Design review of an antibody Fv against a Streptomyces ester cyclase

Target, an ester cyclase from Streptomyces: MTAESDKALVRRFFEEVWNRNDLEAAREIVHEDYESPEGQTFAGLPGLDILAADLKLYESLYRDLKFTIDRMFVEDHAVWTVWQATGESKIHTFIDRQGEIRPQELSAQGASLTGVRDGKVASHRLLWPRSHP

Starting Fv, with the heavy chain (HC) and light chain (LC) each numbered sequentially: VH: QVQLVQSGAEVKKPGASVKVSCKAFGYNFTDYVIHWVRQAPGQGLEWVGWIIPYLGLTKYAQKFQGRVTMTRDTSISTAYMELSRLRSDDTAVYYCARRELLNGFDEPDVWGQGTMVTVSS VL: DIQMTQSPSSVSASVGDRVTIACRASQDIHRFLNWYQQRPGKAPQLLIYAANSLESGVPSRFSGSGSGTDFTLTINSLQPEDFATYYCQQSLSSRMTFGGGTKLEIK

Folding the sequences together gives this model.
């Protein structure tokens, strides 16, 4: 697999799986042994179930979560991606100028480390900015 | 002031259960994952598991699977770890530690003071 | 699980010395490596995250280096308060694993 094919694969992962929740695309491009930091690796769960649990976690935290890729770097089948994320918080609110309770907007730059194995996405970690110095 | 305050020391017999509490102060409890880490006397640190308090979602180290249950009560900003079928080699200080839920560097930054659990016959 | 190996397990040193502690991961963990200090009878305290970033309030005599599988904690000009046990911990996986610890003792 070339660096360009690794980048193309990871771009599909963000745009089709994370942004559009396209589970048919996930079946095509995600490795059976997919793992993540928060994912469940016990009891021999299929990698797609781990990915689905990760997507569900983020869905429970944000509405309309969307990643826009800024830059990608590849070294040895490890793909570093710099992105912007937008959406609405489901758990944090503010009071607007009219005195109404509104969801807090998500607007953040972050990075990801995505591992590619056998031409498929085998691991993924989202690196969010720290909330405090 | 941000802090985690744990319940007091426990003395248990083999076969019993223990439940340790970890109360959070000075921050939004649901923004952080709570890890549980233990340290046997004179030994290193051993991860037990974590809980995401907002969802109640847990993950346990394989050696504790089936014996540990982690829960929380978000209304009082408190996490709990219950370890059952205690053995003498479960004697340790049990720490809770927080890390940001959406911090990709996964560094626990605030630790509780620890709870000594002694299992003796 | 990702295994973390620390060396040495203990070191004796004097105030003012420079000490280096090594940590090796069983697989590539990039820069997802934390260092903790634990004083006797106290909880661990975060010193360094992301391999080389100092936590707020940590003195500049502490530094971290490395990436991939090999990492180093360096303490320049030891102070009396630095005699403690030091742990590395990988943060690539949320299934935390720790090195066995390095006890730094006063000579």
């Amino acid at each position: 697999m070339t660096a360009e094919s690794d980048k193309a694969l990871v771009r599909r992962f963000f745009e089709e799986v994370w942004n559009r929740n396209d589970l048919e695309a996930a079946r095509e491009i995600v490795h059976e042994d997919y793992e993540s930091p928060e994912g469940q690796t016990f009891a021999g769960l299929p990698g797609l179930d781990i990915l689905a649990a990760d997507l569900k976690l983020y869905e429970s935290l944000y509405r309309d979560l969307k990643f826009t890729i800024d830059r990608m770097f590849v070294e040895d089948h490890a793909v570093w991606t710099v992105w912007q994320a937008t959406g609405e918080s489901k758990i944090h609110t503010f009071i607007d100028r009219q005195g109404e309770i509104r969801p807090q907007e998500l607007s953040a730059q972050g990075a990801s480390l995505t591992g590619v194995r056998d031409g498929k996405v085998a691991s993924h970690r989202l690196l969010w900015p720290r909330s405090h110095p | 002031q941000v802090q985690l305050v744990q319940s007091g020391a426990e003395v248990k017999k083999p076969g019993a259960s223990v439940k340790v509490s970890c109360k959070a102060f000075g921050y939004n409890f649901t923004d952080y994952v709570i890890h549980w880490v233990r340290q046997a006397p004179g030994q290193g640190l051993e991860w037990v598991g974590w809980i995401i308090p907002y969802l109640g979602l847990t993950k346990y180290a394989q050696k504790f699977q089936g014996r540990v249950t982690m829960t929380r009560d978000t209304s009082i900003s408190t996490a709990y770890m219950e370890l059952s079928r205690l053995r003498s080699d479960d004697t340790a200080v049990y720490y809770c530690a927080r890390r940001e839920l959406l911090n990709g560097f996964d560094e626990p930054d605030v630790w509780g003071q620890g709870t000594m659990v002694t299992v003796s016959s | 699980d990702i295994q973390m190996t620390q060396s040495p397990s203990s070191v004796s040193a004097s105030v003012g010395d420079r000490v280096t502690i090594a940590c090796r991961a069983s697989q590539d963990i990039h820069r997802f490596l934390n260092w903790y200090q634990q004083r006797p009878g106290k909880a661990p305290q975060l010193l360094i995250y992301a391999a080389n970033s100092l936590e707020s309030g940590v003195p500049s005599r502490f530094s971290g280096s490395g990436s991939g599988t090999d990492f180093t904690l360096t303490i320049n000009s030891l102070q009396p308060e630095d005699f403690a046990t030091y742990y590395c911990q990988q943060s690539l996986s949320s299934r935390m694993t720790f090195g066995g610890g390095t006890k730094l003792e006063i000579k």

All structures and changes in binding described here are computed, and none has been checked by experiment.

Round 1. HC Gly104→Leu, in CDR-H3, ranks worse than the starting design, which serves as the reference until a replacement improves on it. Neither version has a reliable placement on the target, so contacts cannot explain the loss. Leucine adds bulk and restricts the backbone more than glycine does, and either could matter in this loop.

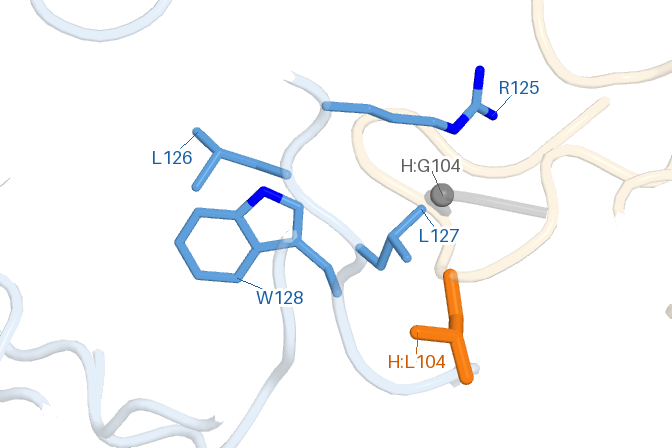
HC Gly104→Leu, with the old residue in gray, the new one in orange and target Arg125, Leu126, Leu127 and Trp128 in blue. Throughout, dashed lines are the polar contacts of just the one model drawn; the text counts only contacts that most of the models share.

Round 2. HC Thr58→Leu, in CDR-H2, leaves predicted affinity about the same and is not kept. A small hydroxyl-bearing side chain gives way to a larger hydrophobic one, but the binding mode is uncertain with both, and no interaction can be assigned to either.

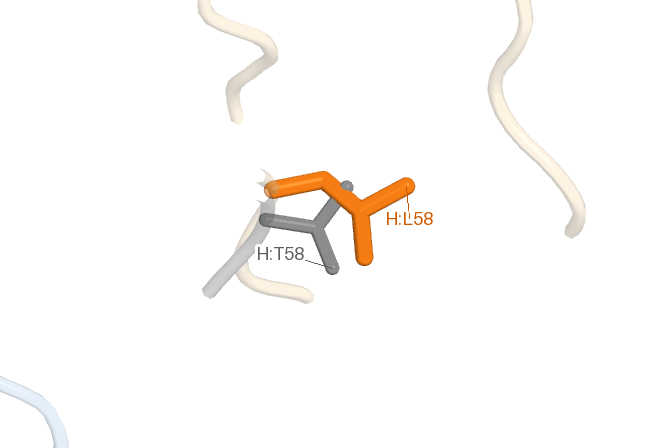
HC Thr58→Leu, with no target residue near enough to draw.

Round 3. With HC Gly104→Asp, predicted affinity falls. The complex is again too uncertain to supply a cause. Since a short acid and a hydrophobic leucine both lose to glycine, added size or reduced flexibility seems a likelier shared problem than charge.

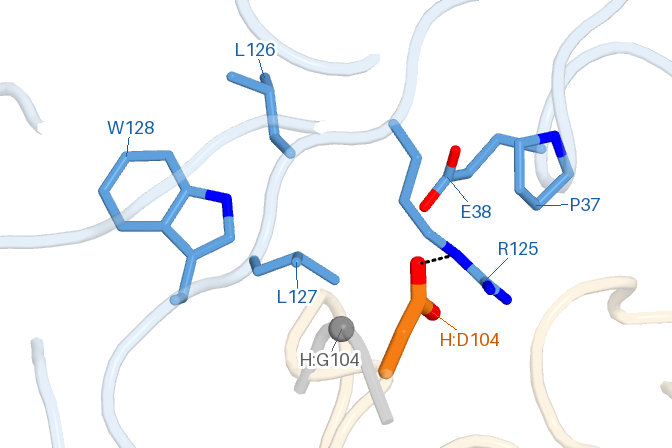
HC Gly104→Asp beside target Pro37, Glu38 and Arg125 through Trp128.

Round 4. HC Gly104→Ala comes out level with the reference in the prediction, and glycine stays. There are still no dependable contacts to compare. Alanine removes some of glycine's backbone freedom while adding only a methyl group, so its tolerance suggests that size matters more than flexibility here.

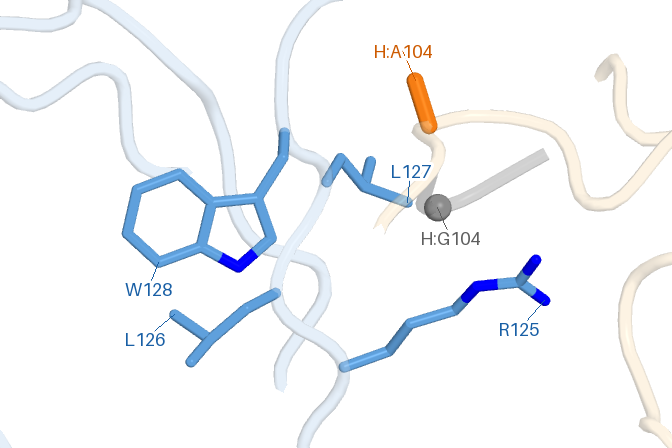
HC Gly104→Ala with target Arg125 through Trp128.

Round 5. HC Leu102→Tyr, also in CDR-H3, is expected to give a weaker binder. Tyrosine puts a longer, flat side chain with a polar tip in place of a branched aliphatic one. Neither design docks convincingly, so it is unclear whether shape or polarity is responsible, and leucine remains.

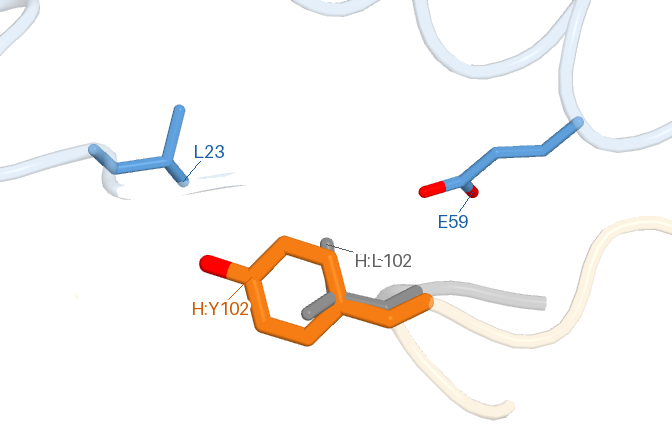
HC Leu102→Tyr, with the old binder overlaid on the new pose and target Leu23 and Glu59 drawn.

Round 6. HC Gly104→Phe comes out behind in the prediction. The orientation of the Fv remains unresolved, so no particular clash can be named. The result does fit the inference that this position has room for a methyl group and little more.

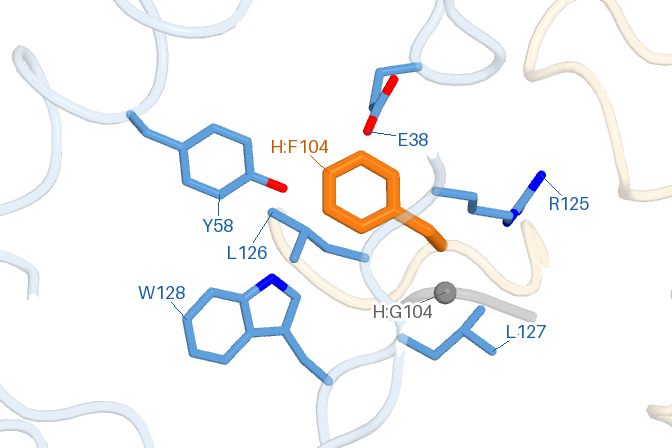
HC Gly104→Phe among target Glu38, Tyr58 and Arg125 through Trp128.

Round 7. HC Gly104→Glu ranks worse, leaving the starting design as the reference. Glutamate carries its charge one carbon farther out than aspartate, and the extra reach does not rescue it. Without a trustworthy complex, crowding remains only a plausible explanation.

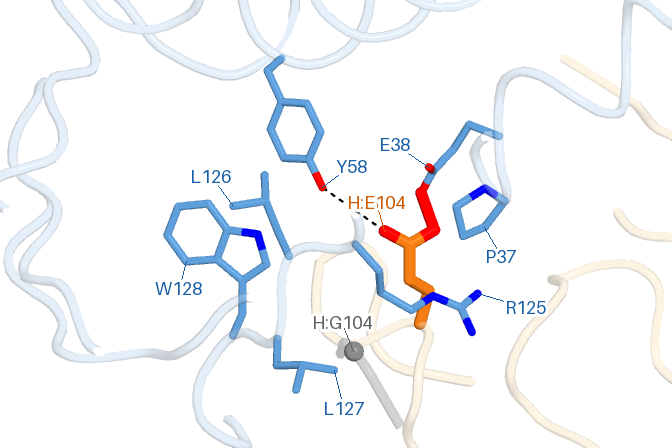
HC Gly104→Glu with target Pro37, Glu38, Tyr58 and Arg125 through Trp128.

Round 8. HC Ile52→Leu, in CDR-H2, ranks about the same and is not carried forward. The isoleucine's contacts are unknown, while the modelled leucine just grazes Leu57 in a target helix. Moving a branch point preserves size and hydrophobicity, and so light a touch probably contributes little.

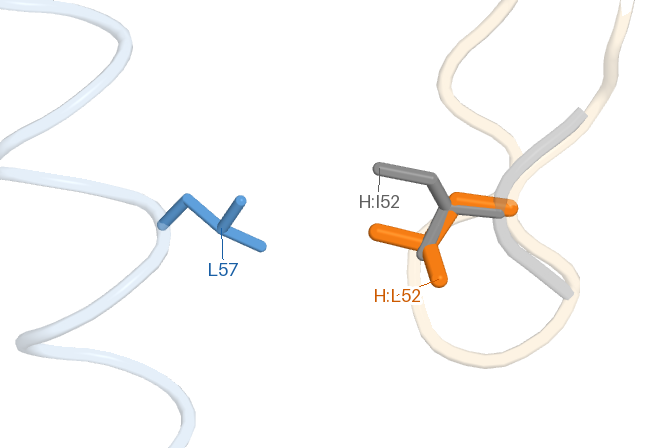
HC Ile52→Leu next to target Leu57.

Round 9. Predicted affinity falls with LC Tyr49→His, a framework replacement just before CDR-L2. Histidine offers a smaller, more polar ring and generally less surface for packing. That may be the cost, although neither version is placed securely enough to show it. Tyrosine is retained.

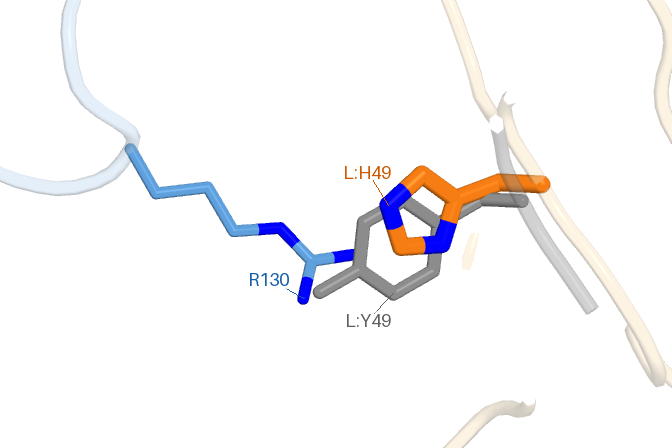
LC Tyr49→His beside target Arg130.

Round 10. HC Tyr54→Asp, in CDR-H2, is expected to weaken binding and is dropped. The geometry is uncertain before and after, leaving only general chemistry as a guide. Aspartate gives up a broad aromatic face and introduces a charge that is costly to bury without a partner.

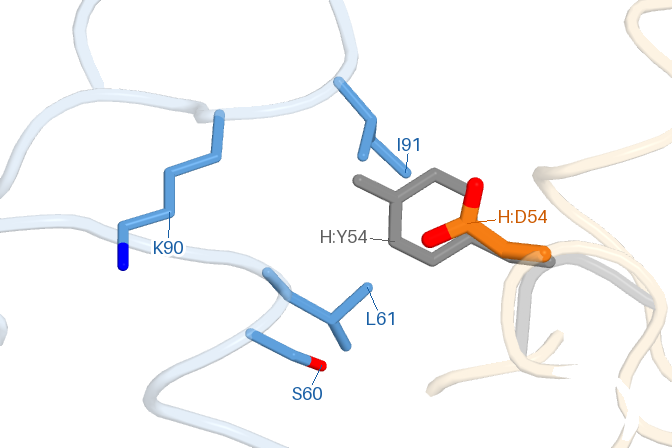
HC Tyr54→Asp with target Ser60, Leu61, Lys90 and Ile91.

Round 11. LC Arg95→Pro, in CDR-L3, ranks better and becomes the reference. The arginine design has no reliable binding mode, and in the new complex the proline makes no lasting contact with the target, so direct contacts do not explain the gain. Proline is common at this position in kappa light chains, where it helps set the shape of the loop. A better organized CDR-L3 is therefore a reasonable inference, though removing a long, positively charged side chain could also contribute.

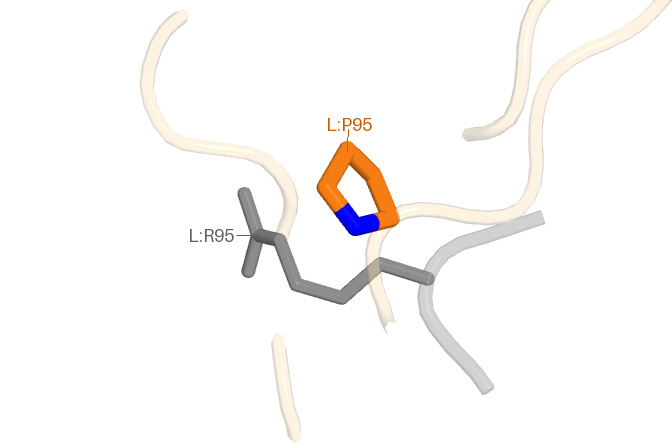
LC Arg95→Pro, with the old binder overlaid on the new pose and no target residue within drawing distance.

Round 12. HC Pro108→Phe, in CDR-H3, raises predicted affinity by a large margin and joins LC Pro95 in the reference. Neither the old proline nor the new phenylalanine touches the target consistently, and the contact changes lie elsewhere. HC Tyr54 now rests against target Ser60, while HC Leu102 loses its packing with target Leu61 and HC Asp109 loses its salt bridge to target Arg130. That exchange does not readily account for so large a gain. The replacement may reshape CDR-H3, either by releasing proline's backbone constraint or by letting the ring pack within the Fv.

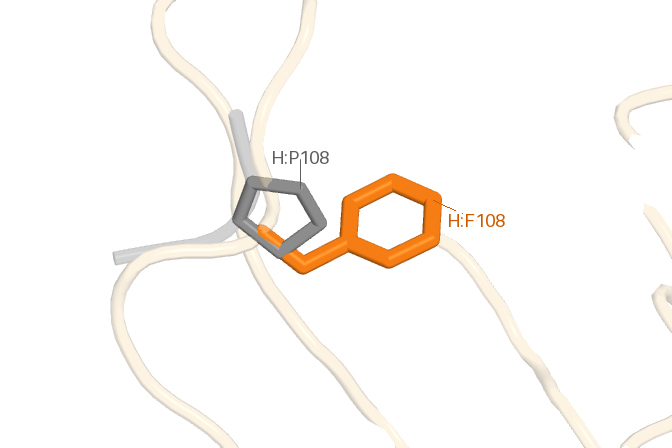
HC Pro108→Phe, with no target residue close enough to appear.

Round 13. HC Gly104→Trp comes out far behind the reference in the prediction and is discarded. The glycine backbone forms a hydrogen bond to target Arg125, whereas with tryptophan the Fv no longer has a well-defined position on the target. A main-chain hydrogen bond requires the loop itself to approach closely, and a bulky indole probably prevents that. The same reading could cover the losses with leucine, aspartate, phenylalanine and glutamate, and the tolerance of alanine, although those comparisons use the starting design.

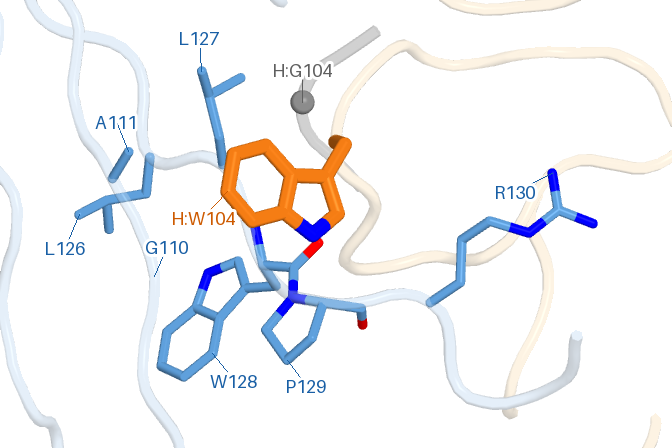
HC Gly104→Trp with target Gly110, Ala111 and Leu126 through Arg130.

Round 14. LC Ser91→Asn, in CDR-L3, lowers predicted affinity, so serine stays. Both residues hydrogen-bond to target Arg125 through their backbone, and the variant even adds a hydrogen bond between LC Tyr49 and target Arg130. The contacts thus leave the loss unexplained. The larger amide may fit less comfortably within the Fv, and an added hydrogen bond evidently does not guarantee a better ranking.

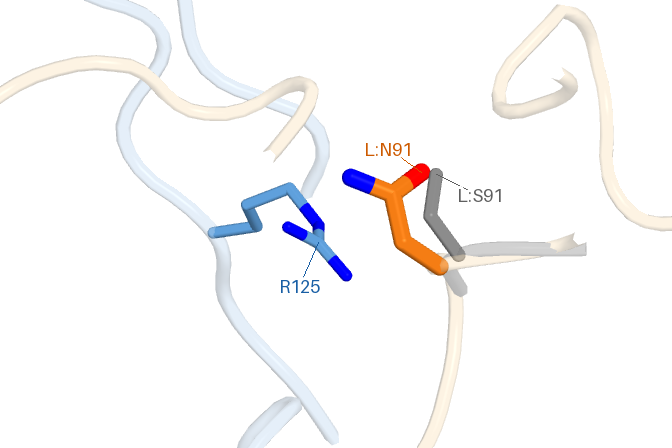
LC Ser91→Asn beside target Arg125.

Round 15. LC Arg31→Ile, in CDR-L1, comes out ahead in the prediction and is kept. Arginine has no persistent partner on the target, while isoleucine lies against Trp80 on a target strand. A compact hydrocarbon suits the indole surface, which plausibly favors it over a flexible, charged chain. The HC contacts shift too: HC Tyr54 gains a hydrogen bond to target Ser60, and HC Leu102 takes over from HC Leu101 in packing against target Leu61. The benefit may therefore combine the local contact with a small resettling of the interface.

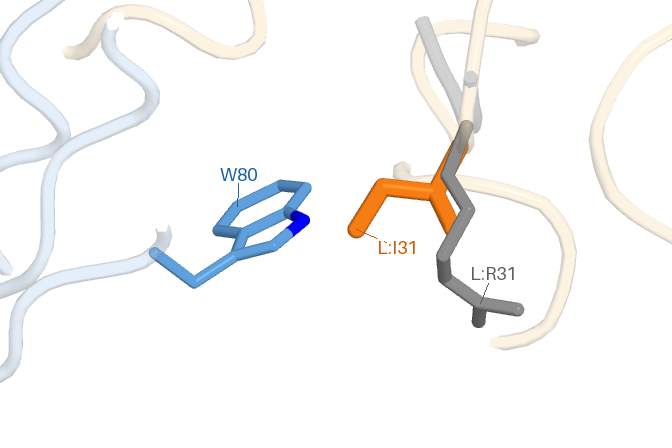
LC Arg31→Ile next to target Trp80.

The best design overall carries LC Arg95→Pro, HC Pro108→Phe and LC Arg31→Ile. It ranks far better than the starting design, and its interface is predicted with confidence.

Final Fv: VH: QVQLVQSGAEVKKPGASVKVSCKAFGYNFTDYVIHWVRQAPGQGLEWVGWIIPYLGLTKYAQKFQGRVTMTRDTSISTAYMELSRLRSDDTAVYYCARRELLNGFDEFDVWGQGTMVTVSS VL: DIQMTQSPSSVSASVGDRVTIACRASQDIHIFLNWYQQRPGKAPQLLIYAANSLESGVPSRFSGSGSGTDFTLTINSLQPEDFATYYCQQSLSSPMTFGGGTKLEIK

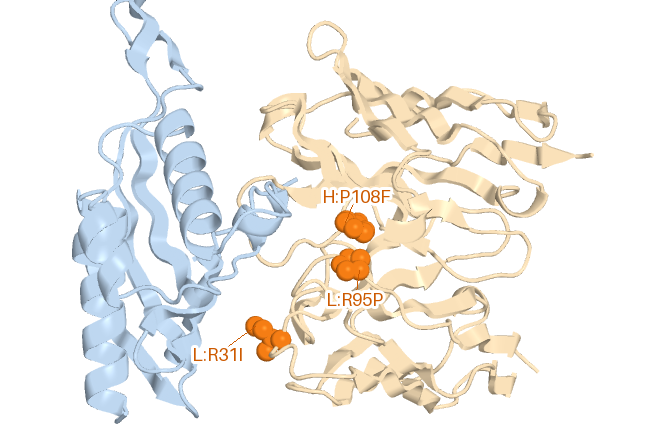
The whole final complex, with the target in pale blue, the binder in pale orange and the side chains that differ from the start as orange spheres.

The predictions favor a binder that gives polar partners to target Arg125 and Arg130. Target Arg125 forms a salt bridge with HC Asp106 and hydrogen bonds with the backbones of HC Gly104, LC Ser91 and LC Leu92, so it appears to need both an acid and closely fitting loops. Target Arg130 pairs with HC Glu107 and LC Glu55, while LC Tyr49 and HC Glu100 lie against it. HC Glu100 also hydrogen-bonds to target Ser131, and HC Asp31 to target His92. The case for these acids rests on the modelled structure alone, since no round replaces them.

Hydrophobic and aromatic side chains supply most of the remaining interface. On the target's strands, LC Ile31 and LC Phe32 cover Trp80, LC His30 and LC Phe32 meet Leu113, and HC Phe105 and LC Phe32 meet Leu127. In and around the target's helices, HC Tyr54 spans target Leu57, Ser60, Leu61 and Ile91, and HC Leu102 sits among target Tyr58, Leu61, Tyr62 and Trp128. HC Trp50, Leu55 and Leu57 add packing against target Thr41, Leu57 and Phe42, respectively.

Among the residues tried, the predictions favor hydrophobic isoleucine at LC 31, along with proline at LC 95 and phenylalanine at HC 108, which probably act through loop shape. They favor a very small residue at HC 104, where glycine is retained, alanine is neutral in the starting design and every larger replacement tried loses. They disfavor asparagine at LC 91 and, on less certain structural grounds, tyrosine in place of HC Leu102, aspartate in place of HC Tyr54 and histidine in place of LC Tyr49.